Engineer: The starting design is a nanobody against a Gluconacetobacter histidine kinase, possibly just one domain of it.

Target: MTDKTESNDAESSAGAHRTRRVLHDVRGLLSPAVLMADKLTTHPDPQVRDAAECILNAVEQAVGRLKDLVPQPEPG

Nanobody: QVQLVESGGGSVQAGGSLRLSCAASGSISDFIVMGWYRQAPGKQRELVAAIDDNGNTDYADFVKGRFTISRDNAKNTVYLQMNSLKPEDTAVYYCKAYKLFSSPDSSESRYWGQGTQVTVSS

Backbone model:
Amino acid sequence: MTDKTESNDAESSAGAHRTRRVLHDVRGLLSPAVLMADKLTTHPDPQVRDAAECILNAVEQAVGRLKDLVPQPEPG
Amino acid sequence: QVQLVESGGGSVQAGGSLRLSCAASGSISDFIVMGWYRQAPGKQRELVAAIDDNGNTDYADFVKGRFTISRDNAKNTVYLQMNSLKPEDTAVYYCKAYKLFSSPDSSESRYWGQGTQVTVSS
Repeated sequence: MTDKTESNDAESSAGAHRTRRVLHDVRGLLSPAVLMADKLTTHPDPQVRDAAECILNAVEQAVGRLKDLVPQPEPG
Repeated sequence: QVQLVESGGGSVQAGGSLRLSCAASGSISDFIVMGWYRQAPGKQRELVAAIDDNGNTDYADFVKGRFTISRDNAKNTVYLQMNSLKPEDTAVYYCKAYKLFSSPDSSESRYWGQGTQVTVSS
């Protein structure tokens, strides 16, 4: 009766590589949305500016959560 | 530290052309969106053109096909080709960049250049 997580070390290196690739892909998918939202941050209507900032902050937080999945490097 | 440096501004007669350049101190592939804004005296800063890292572009209505934005990742530079210039295009032109991932030594997402003056005389 043994539950083991010993595969984590090999998956940690592969997981970090896969996570960086996924982040790259997600960034490319979000690019048009960021283009439009960033443009709106200088819109004359303050309600439009506030909405644009909300969108950009949400994108930054979502991508930041994906980066938290990157495993720490193993000690030497 | 990321820095954006504009160049290519100057004085030109109406109908003339100028090409603005914005060189980044880091790789522009780190910037998901780059663009050009302008501000004339007494007016709000307004979008002129923007380009993302997929090549999608957006232009202000007043551009009406006269300007073209492009990026050259090999030269770490974004360009604004300005043709058929009019006196109302007179303004300080600013480069802006948006970086989605912050590096460990920077938390800023948005960067502005110092601006370059464009003056169009009739």

How does it sit?

Analyst: All structures and outcomes here are a model's predictions, plausible but not verified by measurement. Residues are numbered sequentially along each chain, with no antibody scheme. The nanobody lies against helices, with CDR1 and CDR2 covering the target's R27 to K39 and framework Y37 and L47 meeting its T42 and K39. CDR3 spans the target's R27 to D38 and its E53 to K67.

Engineer: What does the mutation Y98→R do in CDR3?

Analyst: Y98 rests against the target's V34, L56 and E60, hydrogen-bonding to E60. The change is predicted to improve binding and is carried forward. Arginine keeps the L56 contact and forms a salt bridge with the target's D38, which probably outweighs the lost hydrogen bond.

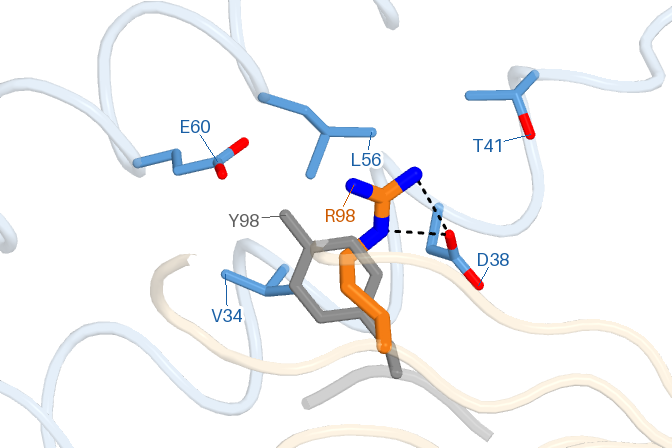
Y98→R near target V34, D38, L56 and E60, with the old side chain gray, the new one orange and target residues blue. Each close-up shows one of several predicted models, with close polar atoms joined by dashes; only those that persist from model to model count as bonds in the text.

Engineer: And F101→L + S102→P, further along that loop?

Analyst: F101 touches the target's V63 and K67, while the backbone of S102 hydrogen-bonds to its E60. This variant is a better predicted binder and becomes the best design so far. Leucine retains V63, and proline lies against E60. Proline may stiffen the loop usefully, though neither mutation is tested alone.

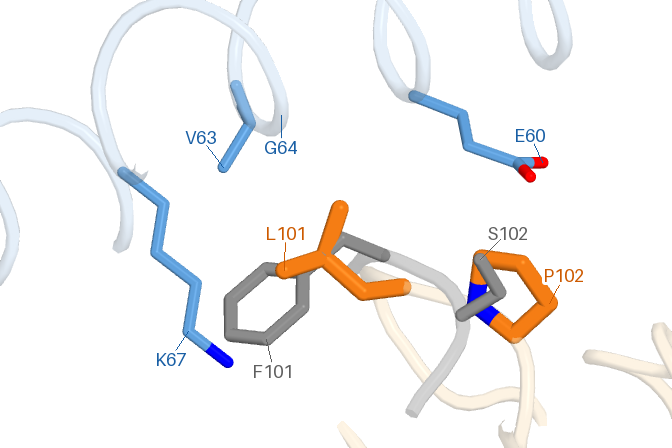
F101→L + S102→P beside target E60, V63 and K67.

Engineer: What about L100→K + S109→N, also in CDR3?

Analyst: L100 nestles against the target's R27 and V63, and S109 grazes its E60. The pair is expected to reduce affinity and is dropped. N109 only brushes the target's N57, and several CDR1 and CDR2 contacts shift. Lysine lands near the target's positive R27 and K67, so repulsion is a likely cause.

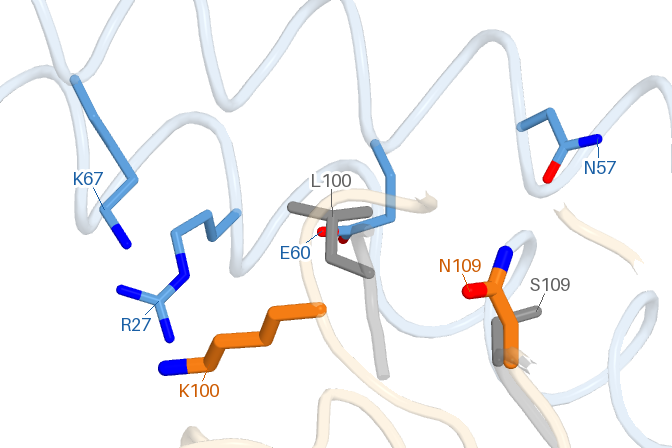
L100→K + S109→N near target R27, N57, E60 and K67, with the old binder laid onto the new pose.

Engineer: How does D30→E + D58→N + R110→G fare, with one mutation in each CDR?

Analyst: D30 skims the target's R27, while D58 and R110 form salt bridges with its K39 and E53, respectively. The variant is far inferior by the score. E30 and G110 make no lasting contact, and N58 lies against the target's L35. Losing two charge pairs together may be the cost, but the blame cannot be divided.

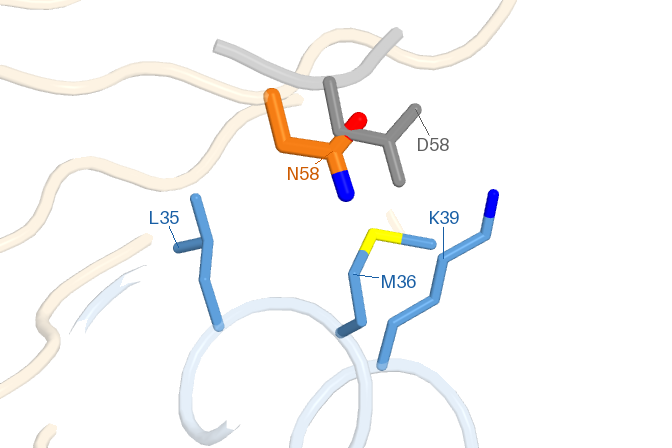
D58→N beside target L35, M36 and K39.

Engineer: Take F31→H in CDR1 + P102→V in CDR3.

Analyst: F31 lightly touches the target's R27, and P102 sits against its E60. Binding is predicted to weaken, so both stay as they were. Histidine has no stable partner and valine hardly reaches E60. That fits a useful role for proline, though H31 could also be responsible.

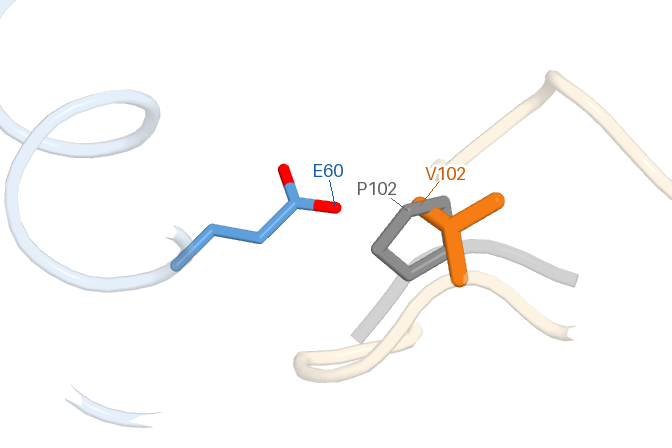
P102→V beside target E60.

Engineer: What happens with L100→F + R110→Q?

Analyst: L100 contacts the target's R27 and V63, and R110 pairs with its E53. This is a poorer predicted binder and is set aside. Phenylalanine adds the target's V26 and L30 to those contacts, but glutamine gives up the salt bridge and only grazes D38. Either the ring fits poorly or its extra packing fails to repay that loss.

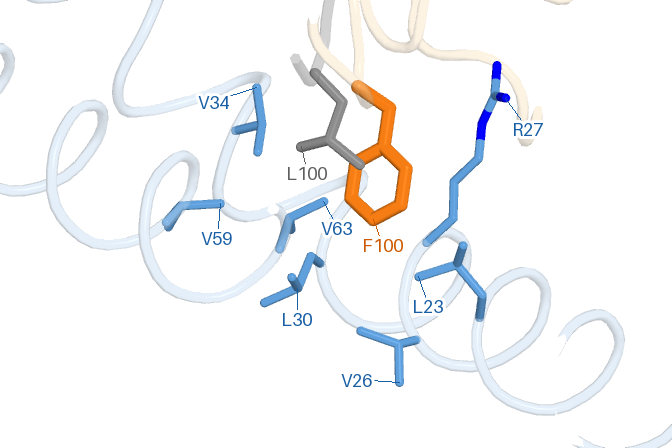
L100→F among target V26, R27, L30 and V63.

Engineer: And V33→K alone, in CDR1?

Analyst: V33 sits on the target's hydrophobic V34 and L35. The mutation is predicted to impair binding severely. Lysine forms a salt bridge and a backbone hydrogen bond with the target's D38, but the nanobody adopts a different pose. A long, charged side chain apparently cannot replace valine on this patch.

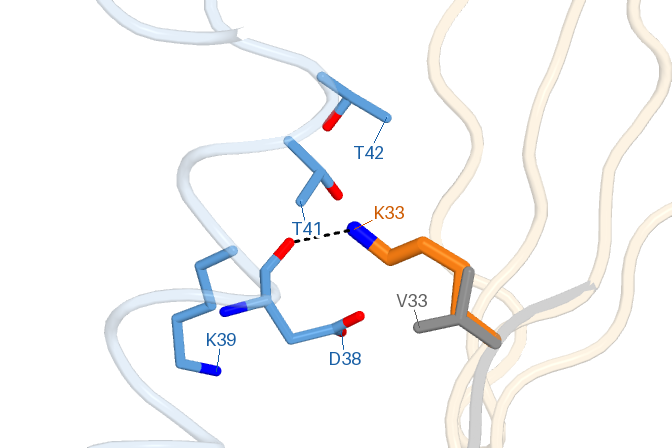
V33→K near target D38, K39, T41 and T42, with the old binder laid onto the new pose.

Engineer: What does R98→E do?

Analyst: R98 touches the target's L56 and pairs with its D38. Affinity is expected to fall sharply, so arginine stays. The model cannot place this variant reliably. Glutamate would face the acidic D38 and E60, and repulsion would explain why it fares so badly where tyrosine is tolerated and arginine preferred.

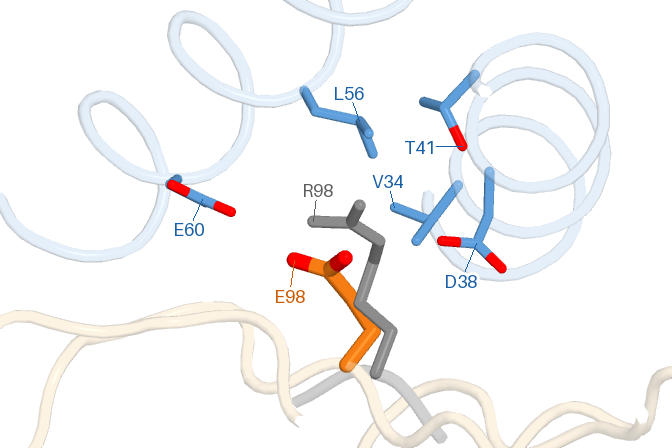
R98→E near target D38, L56 and E60.

Engineer: How about D58→L in CDR2 + K96→R in CDR3?

Analyst: D58 pairs with the target's K39. K96 forms a salt bridge with its D38 and hydrogen-bonds to T41 and the D38 backbone. Predicted binding is essentially unchanged, and the pair is not adopted. Arginine keeps the salt bridge and the T41 bond, while leucine spreads over the target's L35, M36 and K39. Hydrophobic packing may be standing in for the charge pair at 58.

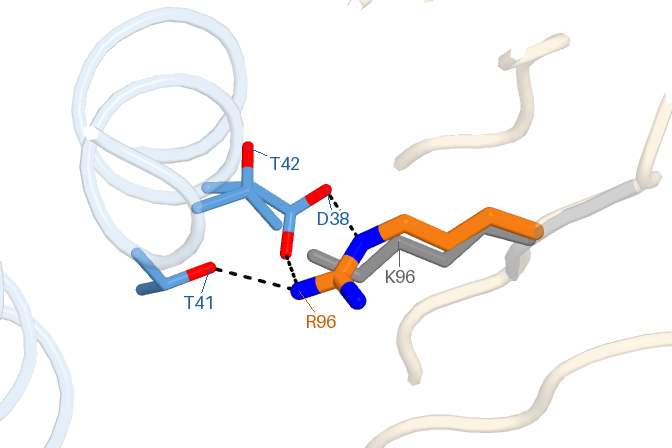
K96→R beside target D38, T41 and T42.

Engineer: Within CDR2, what comes of I51→K + D52→E + D53→S?

Analyst: I51 brushes the target's L35. D52 lies against its S31 and L35, both aspartates hydrogen-bond to S31, and D53 also pairs with R27. The result is a much poorer predicted binder. E52 keeps the packing without the hydrogen bond, K51 and S53 hold nothing consistently, and neighboring contacts fade. The polar network around the target's R27 and S31 seems to unravel.

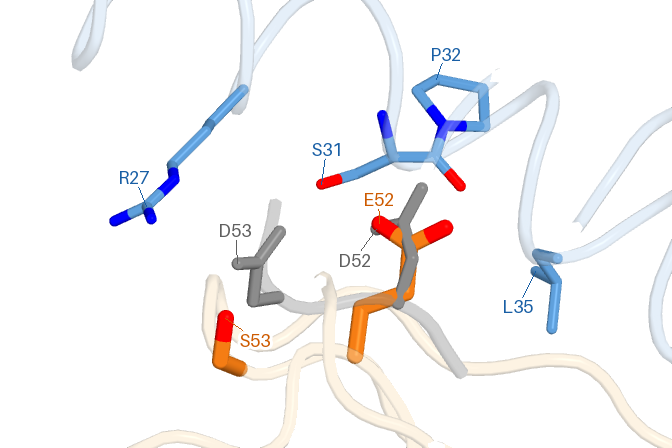
D52→E + D53→S near target R27, S31 and L35.

Engineer: And D52→E + T57→Q + D58→G in the same loop?

Analyst: D52 bonds to the target's S31, T57 skims its L35, and D58 pairs with its K39. This variant is predicted to weaken binding greatly. No dependable pose emerges, so contacts cannot explain it. Glutamate may be too long for position 52, and glycine has no side chain to offer K39.

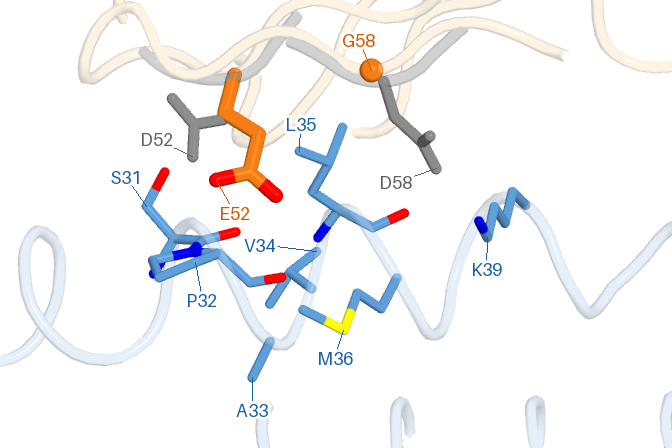
D52→E + D58→G near target S31, L35 and K39, with the variant laid onto the earlier design's pose.

Engineer: What about S29→F in CDR1?

Analyst: S29 hydrogen-bonds to the target's R27 through its backbone. The variant is about level by the score, and serine stays. Phenylalanine only glances off R27, and the bond from the binder's K96 to the target's D38 backbone disappears. Neither hydrogen bond appears essential.

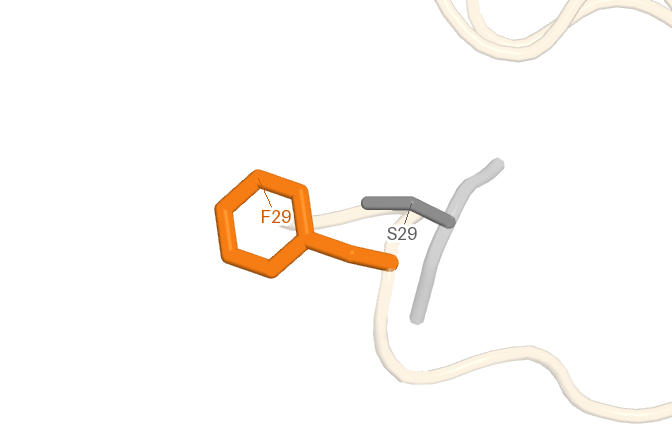
S29→F, with no target residue close enough to be drawn.

Engineer: How does K96→T + R110→Y compare?

Analyst: K96 holds the target's D38 and T41, and R110 its E53. The pair is predicted to impair binding and is discarded. Threonine makes no persistent contact, and tyrosine just reaches D38. Removing two positive charges from an acidic surface is the probable reason.

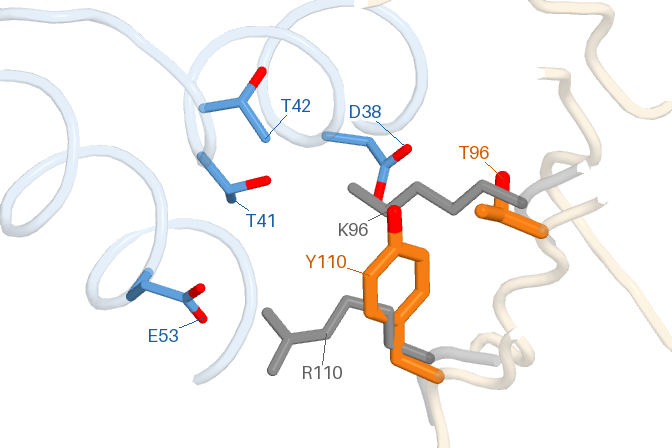
K96→T + R110→Y near target D38, T41 and E53.

Engineer: What of I32→F + D53→S + R98→W, across the three CDRs?

Analyst: I32 fits among the target's R27, S31 and V34, while D53 and R98 pair with its R27 and D38, respectively. Expected affinity drops steeply, and the model settles on no trustworthy arrangement. Two salt bridges are removed and two bulky rings added, any of which could contribute.

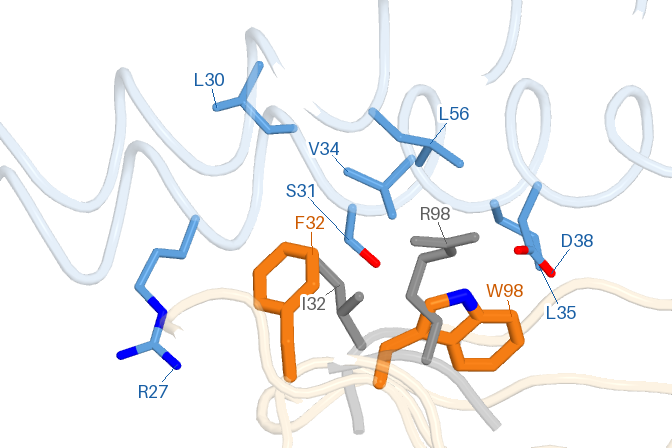
R98→W + I32→F near target R27, S31, V34, D38 and L56.

Engineer: And D30→T in CDR1 + D52→N + N54→R in CDR2?

Analyst: D30 grazes the target's R27, D52 bonds to its S31, and N54 bonds to its G28 backbone. The variant is superior by the score and becomes the best design so far. The T30 backbone hydrogen-bonds to R27, and N52 bonds to both the side chain and backbone of S31. R54 loses the G28 bond and only skims the helix. Asparagine has aspartate's length but can donate hydrogen bonds, which may help, although the credit belongs to the set.

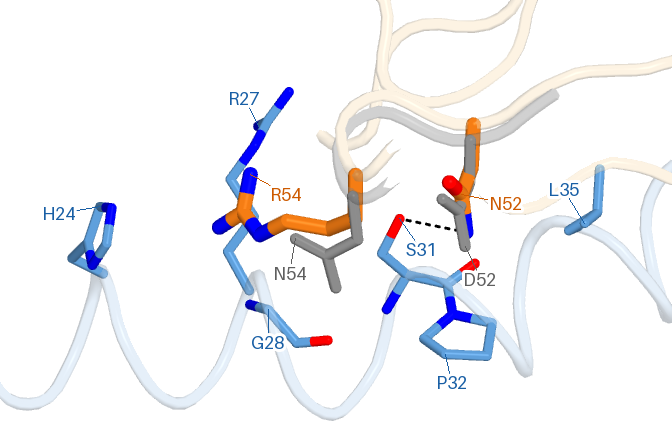
D30→T is accompanied by D52→N + N54→R, the two mutations shown near target H24, R27, G28 and S31.

Engineer: What does S109→T + R110→V do in CDR3?

Analyst: In this background, S109 and R110 only lightly touch the target's E60 and E53, respectively. Predicted binding hardly moves, and the pair is not kept. Threonine still grazes E60, valine has no regular partner, and the binder's V33 gains contact with the target's D38. With the E53 salt bridge already faded, arginine probably has little left to lose.

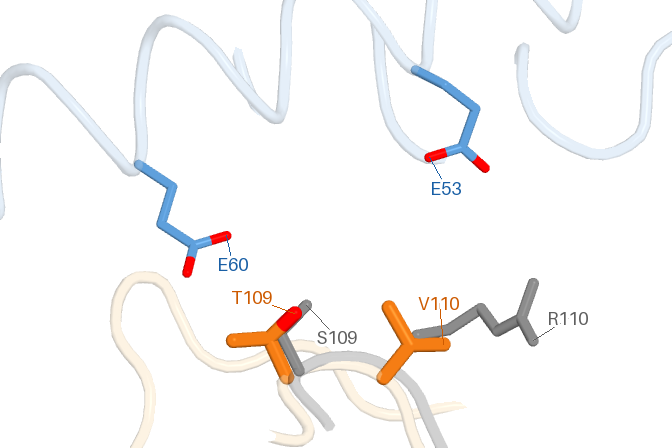
S109→T + R110→V near target E53 and E60.

Engineer: Which design is best overall?

Analyst: The one carrying D30→T + D52→N + N54→R + Y98→R + F101→L + S102→P. It is a far better predicted binder than the start, with a confidently modelled interface.

Final design: QVQLVESGGGSVQAGGSLRLSCAASGSISTFIVMGWYRQAPGKQRELVAAINDRGNTDYADFVKGRFTISRDNAKNTVYLQMNSLKPEDTAVYYCKARKLLPSPDSSESRYWGQGTQVTVSS

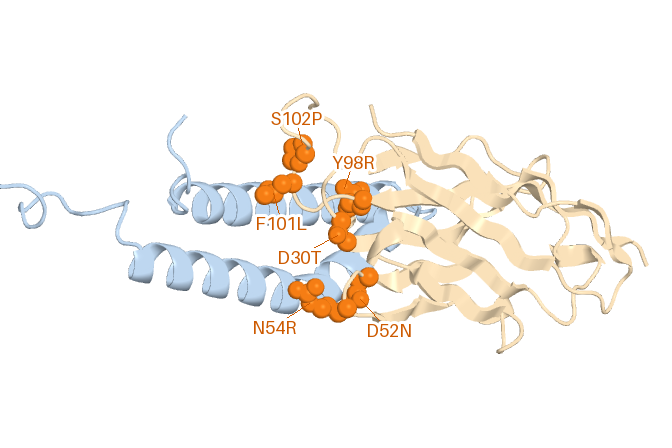
The final complex, with the target pale blue, the binder pale orange and side chains that differ from the start as orange spheres.

Engineer: So what does this target want from a binder?

Analyst: The predictions favor positive side chains facing the target's D38: arginine at binder position 98, and lysine or arginine at 96. They favor compact hydrophobic residues at 32 and 33 over the target's V34 and L35, and leucines at 100 and 101 by its V63, followed by proline. Around its S31 and R27, they favor short polar residues, N52 and D53. Position 58 appears to accept aspartate or leucine, while 29 is tolerant, as are 109 and 110 in the final background.

They disfavor glutamate at 98 and lysine at 33 most clearly. With less certainty, since these come in combinations, they also disfavor lysine at 100, glutamate at 52, serine at 53 and removing several salt bridges at once.